Editing an antibody Fv against a nitrile hydratase alpha domain protein

The target is a nitrile hydratase alpha/thiocyanate hydrolase gamma domain-containing protein from Paenibacillaceae.

Target sequence: MSKGEQLRQQIIQKAWADPAFKQLLLSDPRKALKEAFQIDVPPHIQLETLEETDSRYYLVIPPNPSTAIRNASDANVRAEW

Starting Fv, numbered sequentially along each chain: VH: EVTLKESGPALVKPTQTLTLTCTFSGFSLSTDGVGVGWIRQPPGKALEWLANIWSSDSKYYNPSLKNRLTISKDTSKNQVVLTMTNMDPVDTATYYCARIFIASFAVWGQGTMVTVSS VL: DIQMTQSPSSLSASVGDRVTITCLASEDIFSFLAWYQQKPGKAPKLLIYAADNLYSGVPSRFSGSGSGTDYTLTISSLQPEDFATYYCQQNLARPFTFGGGTKVEIK

This is the structural model for those sequences.
Amino acid sequence: MSKGEQLRQQIIQKAWADPAFKQLLLSDPRKALKEAFQIDVPPHIQLETLEETDSRYYLVIPPNPSTAIRNASDANVRAEW
Amino acid sequence: EVTLKESGPALVKPTQTLTLTCTFSGFSLSTDGVGVGWIRQPPGKALEWLANIWSSDSKYYNPSLKNRLTISKDTSKNQVVLTMTNMDPVDTATYYCARIFIASFAVWGQGTMVTVSS
Amino acid sequence: DIQMTQSPSSLSASVGDRVTITCLASEDIFSFLAWYQQKPGKAPKLLIYAADNLYSGVPSRFSGSGSGTDYTLTISSLQPEDFATYYCQQNLARPFTFGGGTKVEIK
């Protein structure tokens, strides 16, 4: 499991266990990650959080790796997300 | 170097309100994502988390004590203040403030002993 | 509330011994666990955060391990200055709860 995948799981688990953290994560994810994990999200990254429900799901379409050939380092970062 | 120090009365009568001040140096609550917590320890017993406050002024309390606790900060004085109402002899403990790091209490003050008795 | 149970409540060991202390959570805490050392009359000191990360300035003889509900603090070679009480704490969910402590005595 990659470091990015482990971190994502920890964030989700904490949100499920701690309603106050979940509320902050949904309203201000930069603050939530800084307070709980000491993570600074780079200012050029736009971070949004979405809550799924029993009747609402999100199909995420990542950037096409083939059109991002000149940005291979960015593709590696996104793959770890 | 980060340091914290608790101050307040050593003796409080039942029903009175306790006010404790945490004065710290080596960091500022003007810095984004900085947090301070309060923890107490009755003599010979385990530690109990009381409250956290963040530079954003977000405040979190132990639910079992929520109605009795108020936490605040004075960023210009490098201070965090905890008030606890309706003190009882079971609240006799050493009270600590601590700097938070990755959800853990990394640097602690020396603690202040508060005795609640008639 | 998540309850934290430490074992043993006390132990005696010789200098140089390998010492292990166990912390059990009443439910999965996903490595949201810290270990503290407290000497008599002193404030606690952070040893380990996030289950297995050594805090800055802590001797390398201290290590943390475990997952799920079961976590362990290990002192690989006990030193005279390690006489103390050790506490675990979960920080997954409020209220953040501590274990009852393990007192380590050096013979």

All structures and binding effects described here are predicted by computation rather than measured.

Variant 1. Against the starting design, which is the first baseline, light-chain Leu92Lys loses on predicted affinity. This CDR-L3 leucine rests against target Lys14 and Ala17, and its backbone hydrogen-bonds to Lys14. The variant cannot be placed reliably on the target, but a positive charge beside Lys14 is plausibly a poor exchange for nonpolar contact.

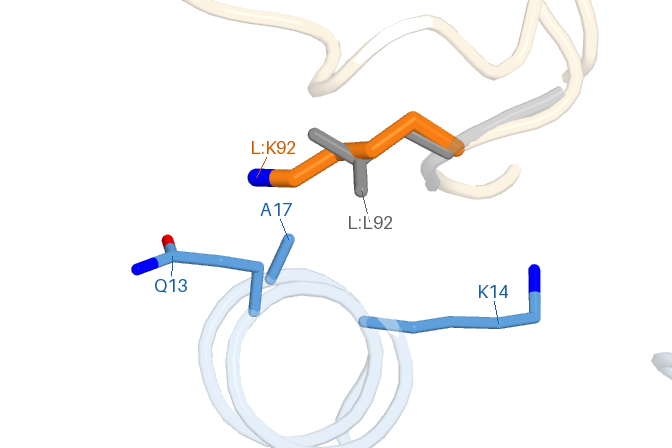
Light-chain Leu92Lys laid onto the baseline pose, with the old side chain in gray, the new one in orange, and target Gln13, Lys14 and Ala17 in blue. Here and below, any dashes link polar atoms that lie close in one sampled model; the text follows the consensus of the predictions, so the two can differ.

Variant 2. Light-chain Arg94Lys yields a binder expected to grip the target far less firmly than the baseline. Arg94, in CDR-L3, forms a salt bridge with target Asp18. Lysine keeps the charge, so arginine's longer reach or broad guanidinium group may matter here, although the lysine's own contacts are uncertain.

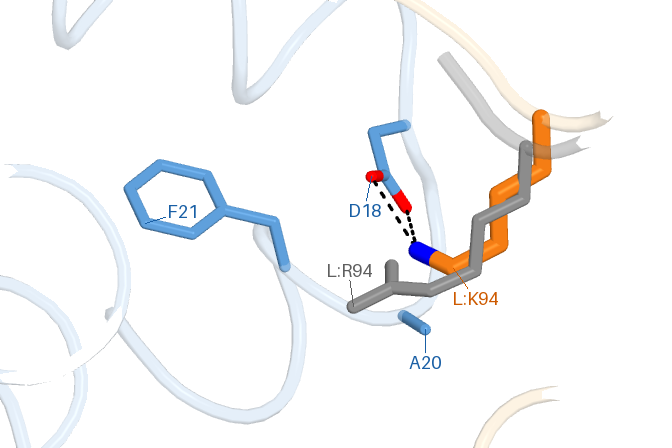
Light-chain Arg94Lys with target Asp18, Ala20 and Phe21.

Variant 3. The prediction for heavy-chain Ser58Glu is a large loss in affinity. This CDR-H2 serine only grazes target Lys31 and Glu35. No dependable structure emerges for the variant, but repulsion from Glu35 could outweigh any attraction between the new glutamate and Lys31.

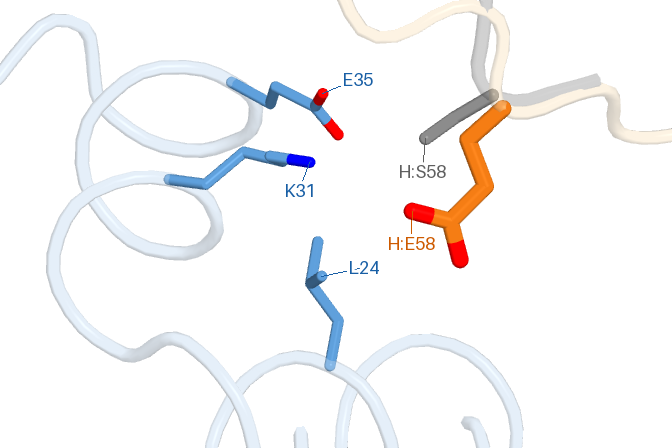
Heavy-chain Ser58Glu laid onto the baseline pose, with target Leu24, Lys31 and Glu35.

Variant 4. Against the baseline, light-chain Ala93Gly loses on computed affinity. Ala93 sits against target Ala17, and where the glycine would lie is unclear. Removing the methyl group probably gives up a small hydrophobic contact and makes CDR-L3 more flexible, raising the cost of ordering the loop.

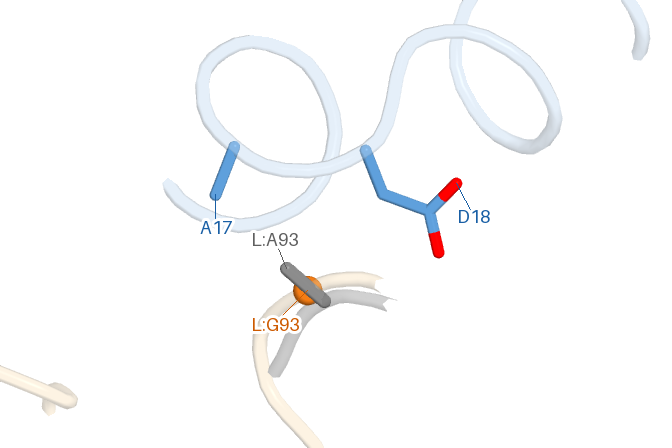
Light-chain Ala93Gly with target Ala17 and Asp18.

Variant 5. Heavy-chain Ser58Phe yields a binder predicted to hold the target much less firmly than the baseline. A rigid aromatic ring replaces the small serine at the edge of target Lys31 and Glu35. The ring may be too bulky for this space, though there is no trustworthy model of the complex to confirm a clash.

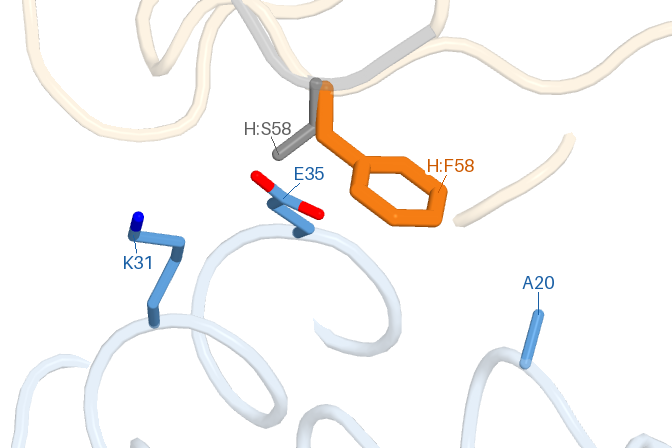
Heavy-chain Ser58Phe laid onto the baseline pose, with target Ala20, Lys31 and Glu35.

Variant 6. For light-chain Leu92Ile, the expected result is a loss in affinity. Isoleucine matches leucine in size and nonpolar character but branches closer to the backbone. Its contacts are unresolved; the branch might disturb the fit against target Lys14 and Ala17, or the backbone hydrogen bond to Lys14. Hydrophobicity alone seems insufficient here.

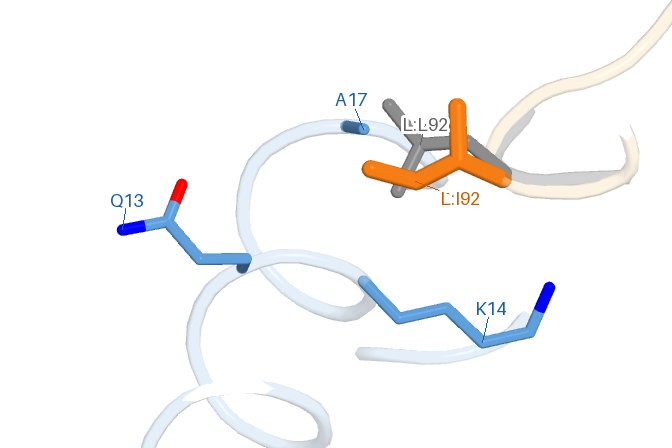
Light-chain Leu92Ile with target Gln13, Lys14 and Ala17.

Variant 7. Compared with the baseline, light-chain Ala93His loses on modelled affinity. A polar ring replaces the methyl group that meets target Ala17, and the variant's placement is uncertain. Since glycine also fares worse, the position appears to suit a side chain that is present but small.

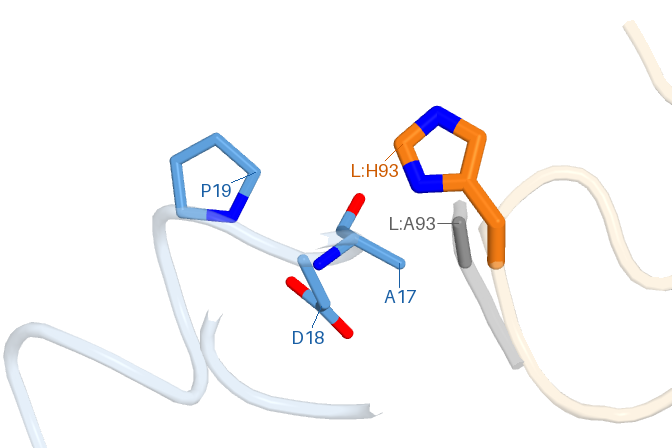
Light-chain Ala93His with target Ala17, Asp18 and Pro19.

Variant 8. Light-chain Phe32His gives a binder whose predicted grip is far weaker than the baseline's. Phe32, in CDR-L1, lies against target Gln10, Lys14 and Phe37. The new contacts cannot be assigned, but histidine's smaller, more polar ring is probably a poorer partner for Phe37 and the hydrocarbon stem of Lys14.

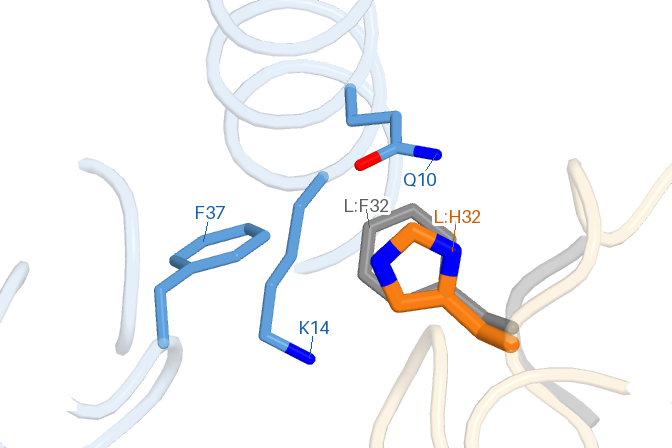
Light-chain Phe32His with target Gln10, Lys14 and Phe37.

Variant 9. The computed outcome of light-chain Phe30Arg is a large drop in affinity. This CDR-L1 phenylalanine leans on Gln13 in a target helix. The variant has no well-defined bound arrangement. A flexible, charged arginine may fail to replace the ring's flat surface, and it is more costly to withdraw from water.

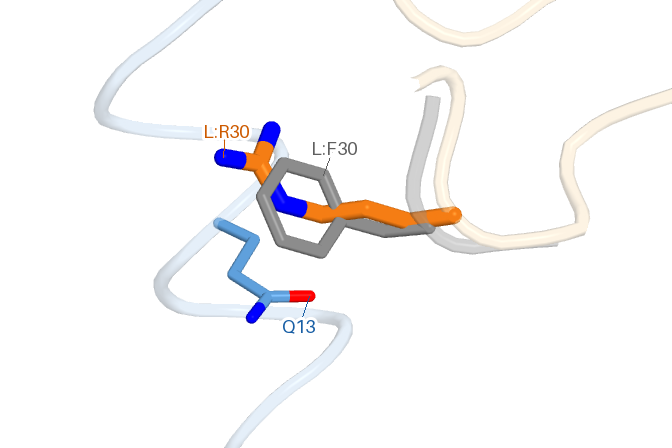
Light-chain Phe30Arg with target Gln13.

Variant 10. Against the baseline, light-chain Ala93Leu loses heavily on predicted affinity. Leucine keeps the position nonpolar, so the likely difficulty is its bulk where alanine already reaches target Ala17, although no reliable structure shows this. With the glycine and histidine results, it suggests a narrow size preference centred on alanine.

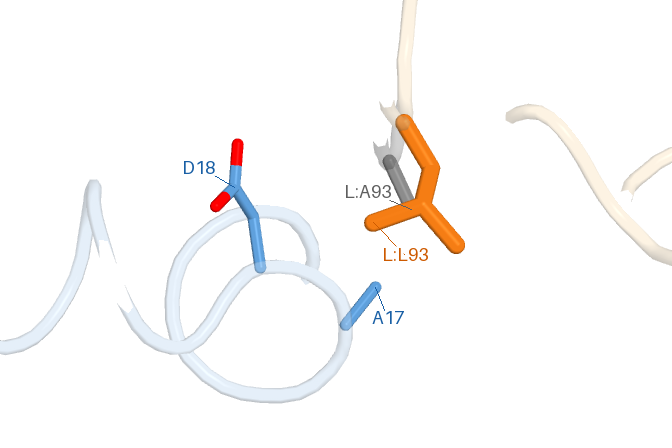
Light-chain Ala93Leu with target Ala17 and Asp18.

Variant 11. Heavy-chain Ser58Leu yields a binder predicted to grip more firmly, and it becomes the baseline. Where serine skims target Lys31 and Glu35, leucine makes light contact with Ala20, Leu24 and Glu35. It plausibly suits the nonpolar Ala20 and Leu24 patch because it has neither glutamate's charge nor phenylalanine's rigid ring. Elsewhere, the heavy-chain Gly33 backbone gains a hydrogen bond to target Gln38, and heavy-chain Tyr60 settles against target Asp18 and hydrogen-bonds to it. Light-chain Arg94 loses its salt bridge to Asp18. The benefit may therefore reflect a wider rearrangement.

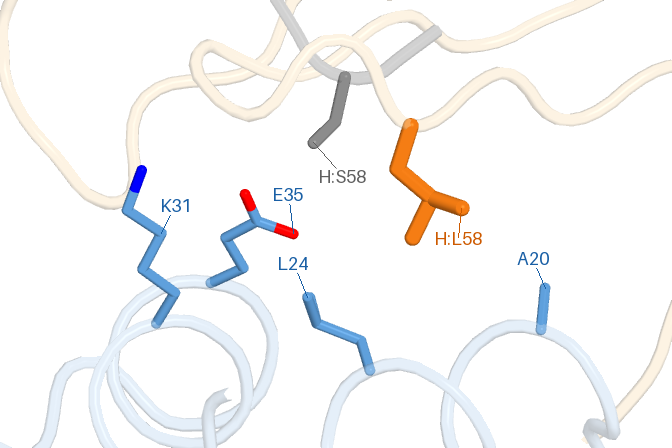
Heavy-chain Ser58Leu with target Ala20, Leu24, Lys31 and Glu35.

Variant 12. The prediction for light-chain Phe32Trp is a large loss in affinity from the new baseline. Tryptophan remains aromatic but may overfill the space among target Gln10, Lys14 and Phe37; its actual position is uncertain. Since histidine also does badly, this site seems to need phenylalanine's particular size and nonpolar ring.

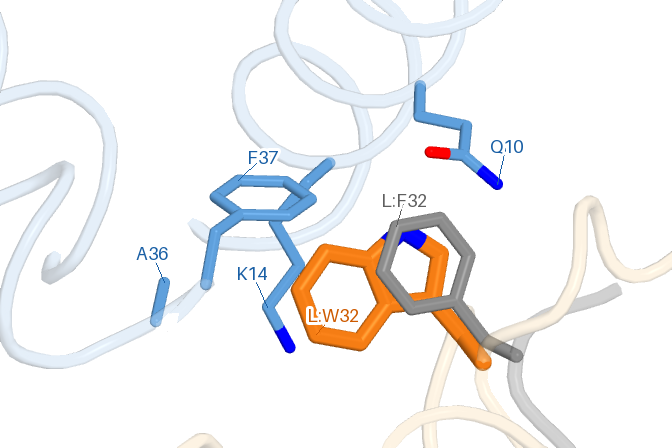
Light-chain Phe32Trp with target Gln10, Lys14, Ala36 and Phe37.

Variant 13. Heavy-chain Asp32Gln falls far behind the baseline on computed affinity. Asp32, in CDR-H1, only brushes target Lys31 and Lys34, and the variant cannot be positioned with confidence, so the contacts do not explain so large a change. One possibility is that neutral glutamine forfeits a longer-range attraction to those lysines.

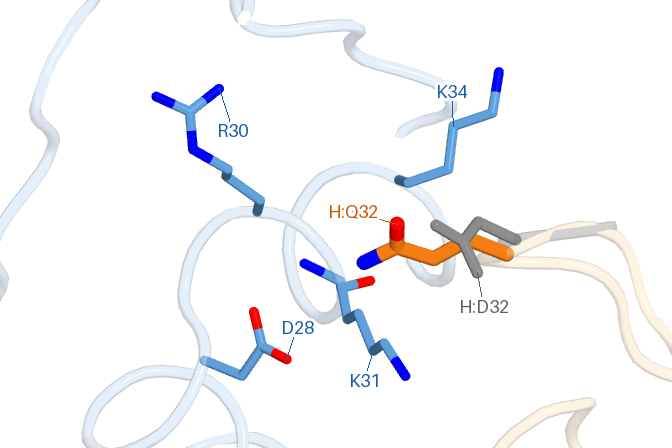
Heavy-chain Asp32Gln laid onto the baseline pose, with target Asp28, Arg30, Lys31 and Lys34.

Variant 14. Heavy-chain Ile102Ala yields a binder expected to hold the target more firmly than the baseline. In CDR-H3, isoleucine presses against target Gln38, whereas alanine forms a backbone hydrogen bond to it. The bond from heavy-chain Gly33 to Gln38 disappears. A smaller side chain may let the CDR-H3 backbone approach more closely. The baseline now carries heavy-chain Ser58Leu + Ile102Ala.

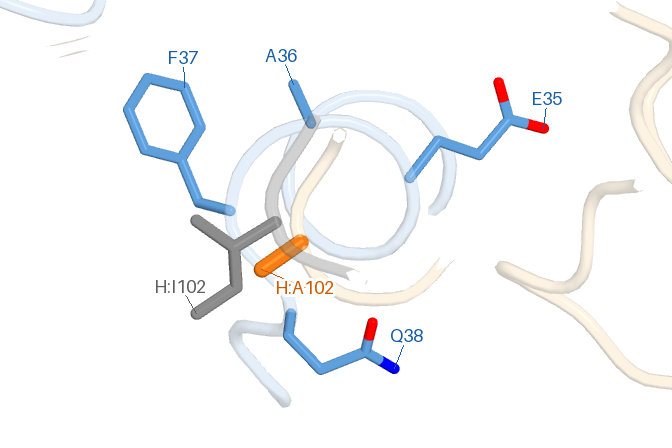
Heavy-chain Ile102Ala with target Glu35, Ala36, Phe37 and Gln38.

Variant 15. For heavy-chain Ser55Met, the prediction is no real difference in affinity. The CDR-H2 serine has only marginal contact with target Glu35, and methionine reaches Lys31 and Glu35 just as lightly. The extra length apparently buries little useful surface, and the edit is not kept.

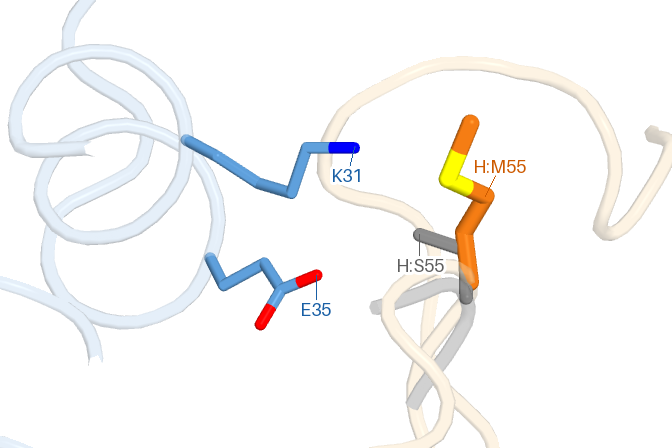
Heavy-chain Ser55Met with target Lys31 and Glu35.

Variant 16. Against the baseline, heavy-chain Tyr60Ala roughly ties on predicted affinity. The CDR-H2 tyrosine hydrogen-bonds to target Asp18 and lies against Asp18 and Ala20, while alanine makes no persistent contact. Light-chain Phe30 gains contact with target Gln9, which may compensate, or the tyrosine may contribute less than its contacts suggest. The baseline retains Tyr60.

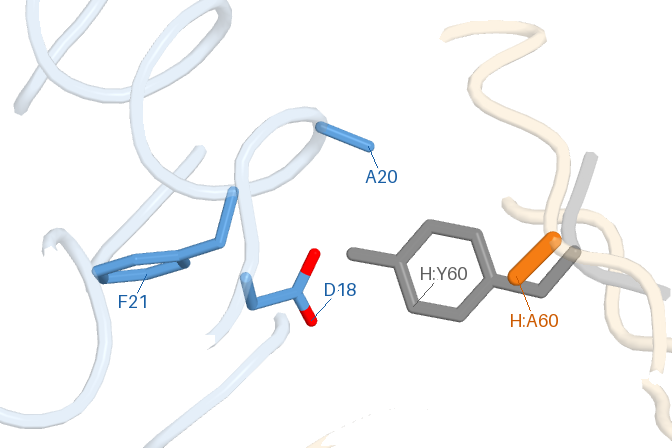
Heavy-chain Tyr60Ala with target Asp18, Ala20 and Phe21.

Variant 17. Heavy-chain Trp54Met gives a binder with a firmer modelled grip than the baseline, and the edit is kept. Both side chains rest against target Glu35 from CDR-H2, so the contacts change elsewhere. Heavy-chain Gly33 regains its backbone hydrogen bond to target Gln38, heavy-chain Ala102 trades its own bond to Gln38 for close packing, and light-chain Phe30 reaches target Gln9. The slimmer, more flexible methionine may allow the other loops to seat better.

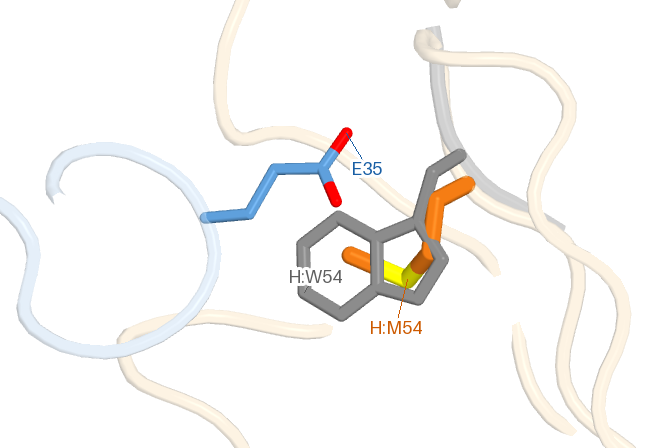
Heavy-chain Trp54Met with target Glu35.

The best design overall carries heavy-chain Trp54Met + Ser58Leu + Ile102Ala with an unchanged light chain. It is predicted to bind far better than the starting design, and its interface is modelled with confidence.

Final sequence: VH: EVTLKESGPALVKPTQTLTLTCTFSGFSLSTDGVGVGWIRQPPGKALEWLANIMSSDLKYYNPSLKNRLTISKDTSKNQVVLTMTNMDPVDTATYYCARIFAASFAVWGQGTMVTVSS VL: DIQMTQSPSSLSASVGDRVTITCLASEDIFSFLAWYQQKPGKAPKLLIYAADNLYSGVPSRFSGSGSGTDYTLTISSLQPEDFATYYCQQNLARPFTFGGGTKVEIK

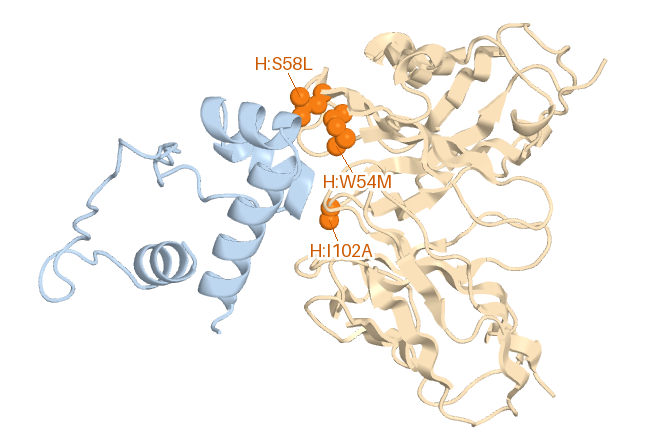
The whole final complex, with the target in pale blue, the binder in pale orange, and the side chains that differ from the start as orange spheres.

On the light chain, the predictions favor preserving a close fit to the target's helical surface. Phe30 covers target Gln9 and Gln13, Phe32 meets target Gln10, Lys14 and Phe37, and Leu92 lies against target Lys14 and Ala17. The backbones of light-chain Asn91 and Leu92 hydrogen-bond to that same lysine. Position 93 does best as alanine, and position 94 does better as arginine than lysine, although that comparison predates the loss of its salt bridge. Changes to avoid are positive charge at 30 or 92, isoleucine at 92, and a larger or more polar ring at 32.

On the heavy chain, the predictions favor nonpolar side chains of modest size: methionine at 54 against target Glu35, leucine at 58 against target Ala20 and Leu24, and alanine at 102 beside target Gln38. They also favor keeping the acidic Asp32 near target Lys31, and avoiding glutamate or phenylalanine at 58. Heavy-chain Ser56 hydrogen-bonds to target Glu35, and heavy-chain Gly33 and Phe101 engage target Gln38, but no variant tests their importance. Heavy-chain positions 55 and 60 tolerate the edits tried, with no clear predicted gain.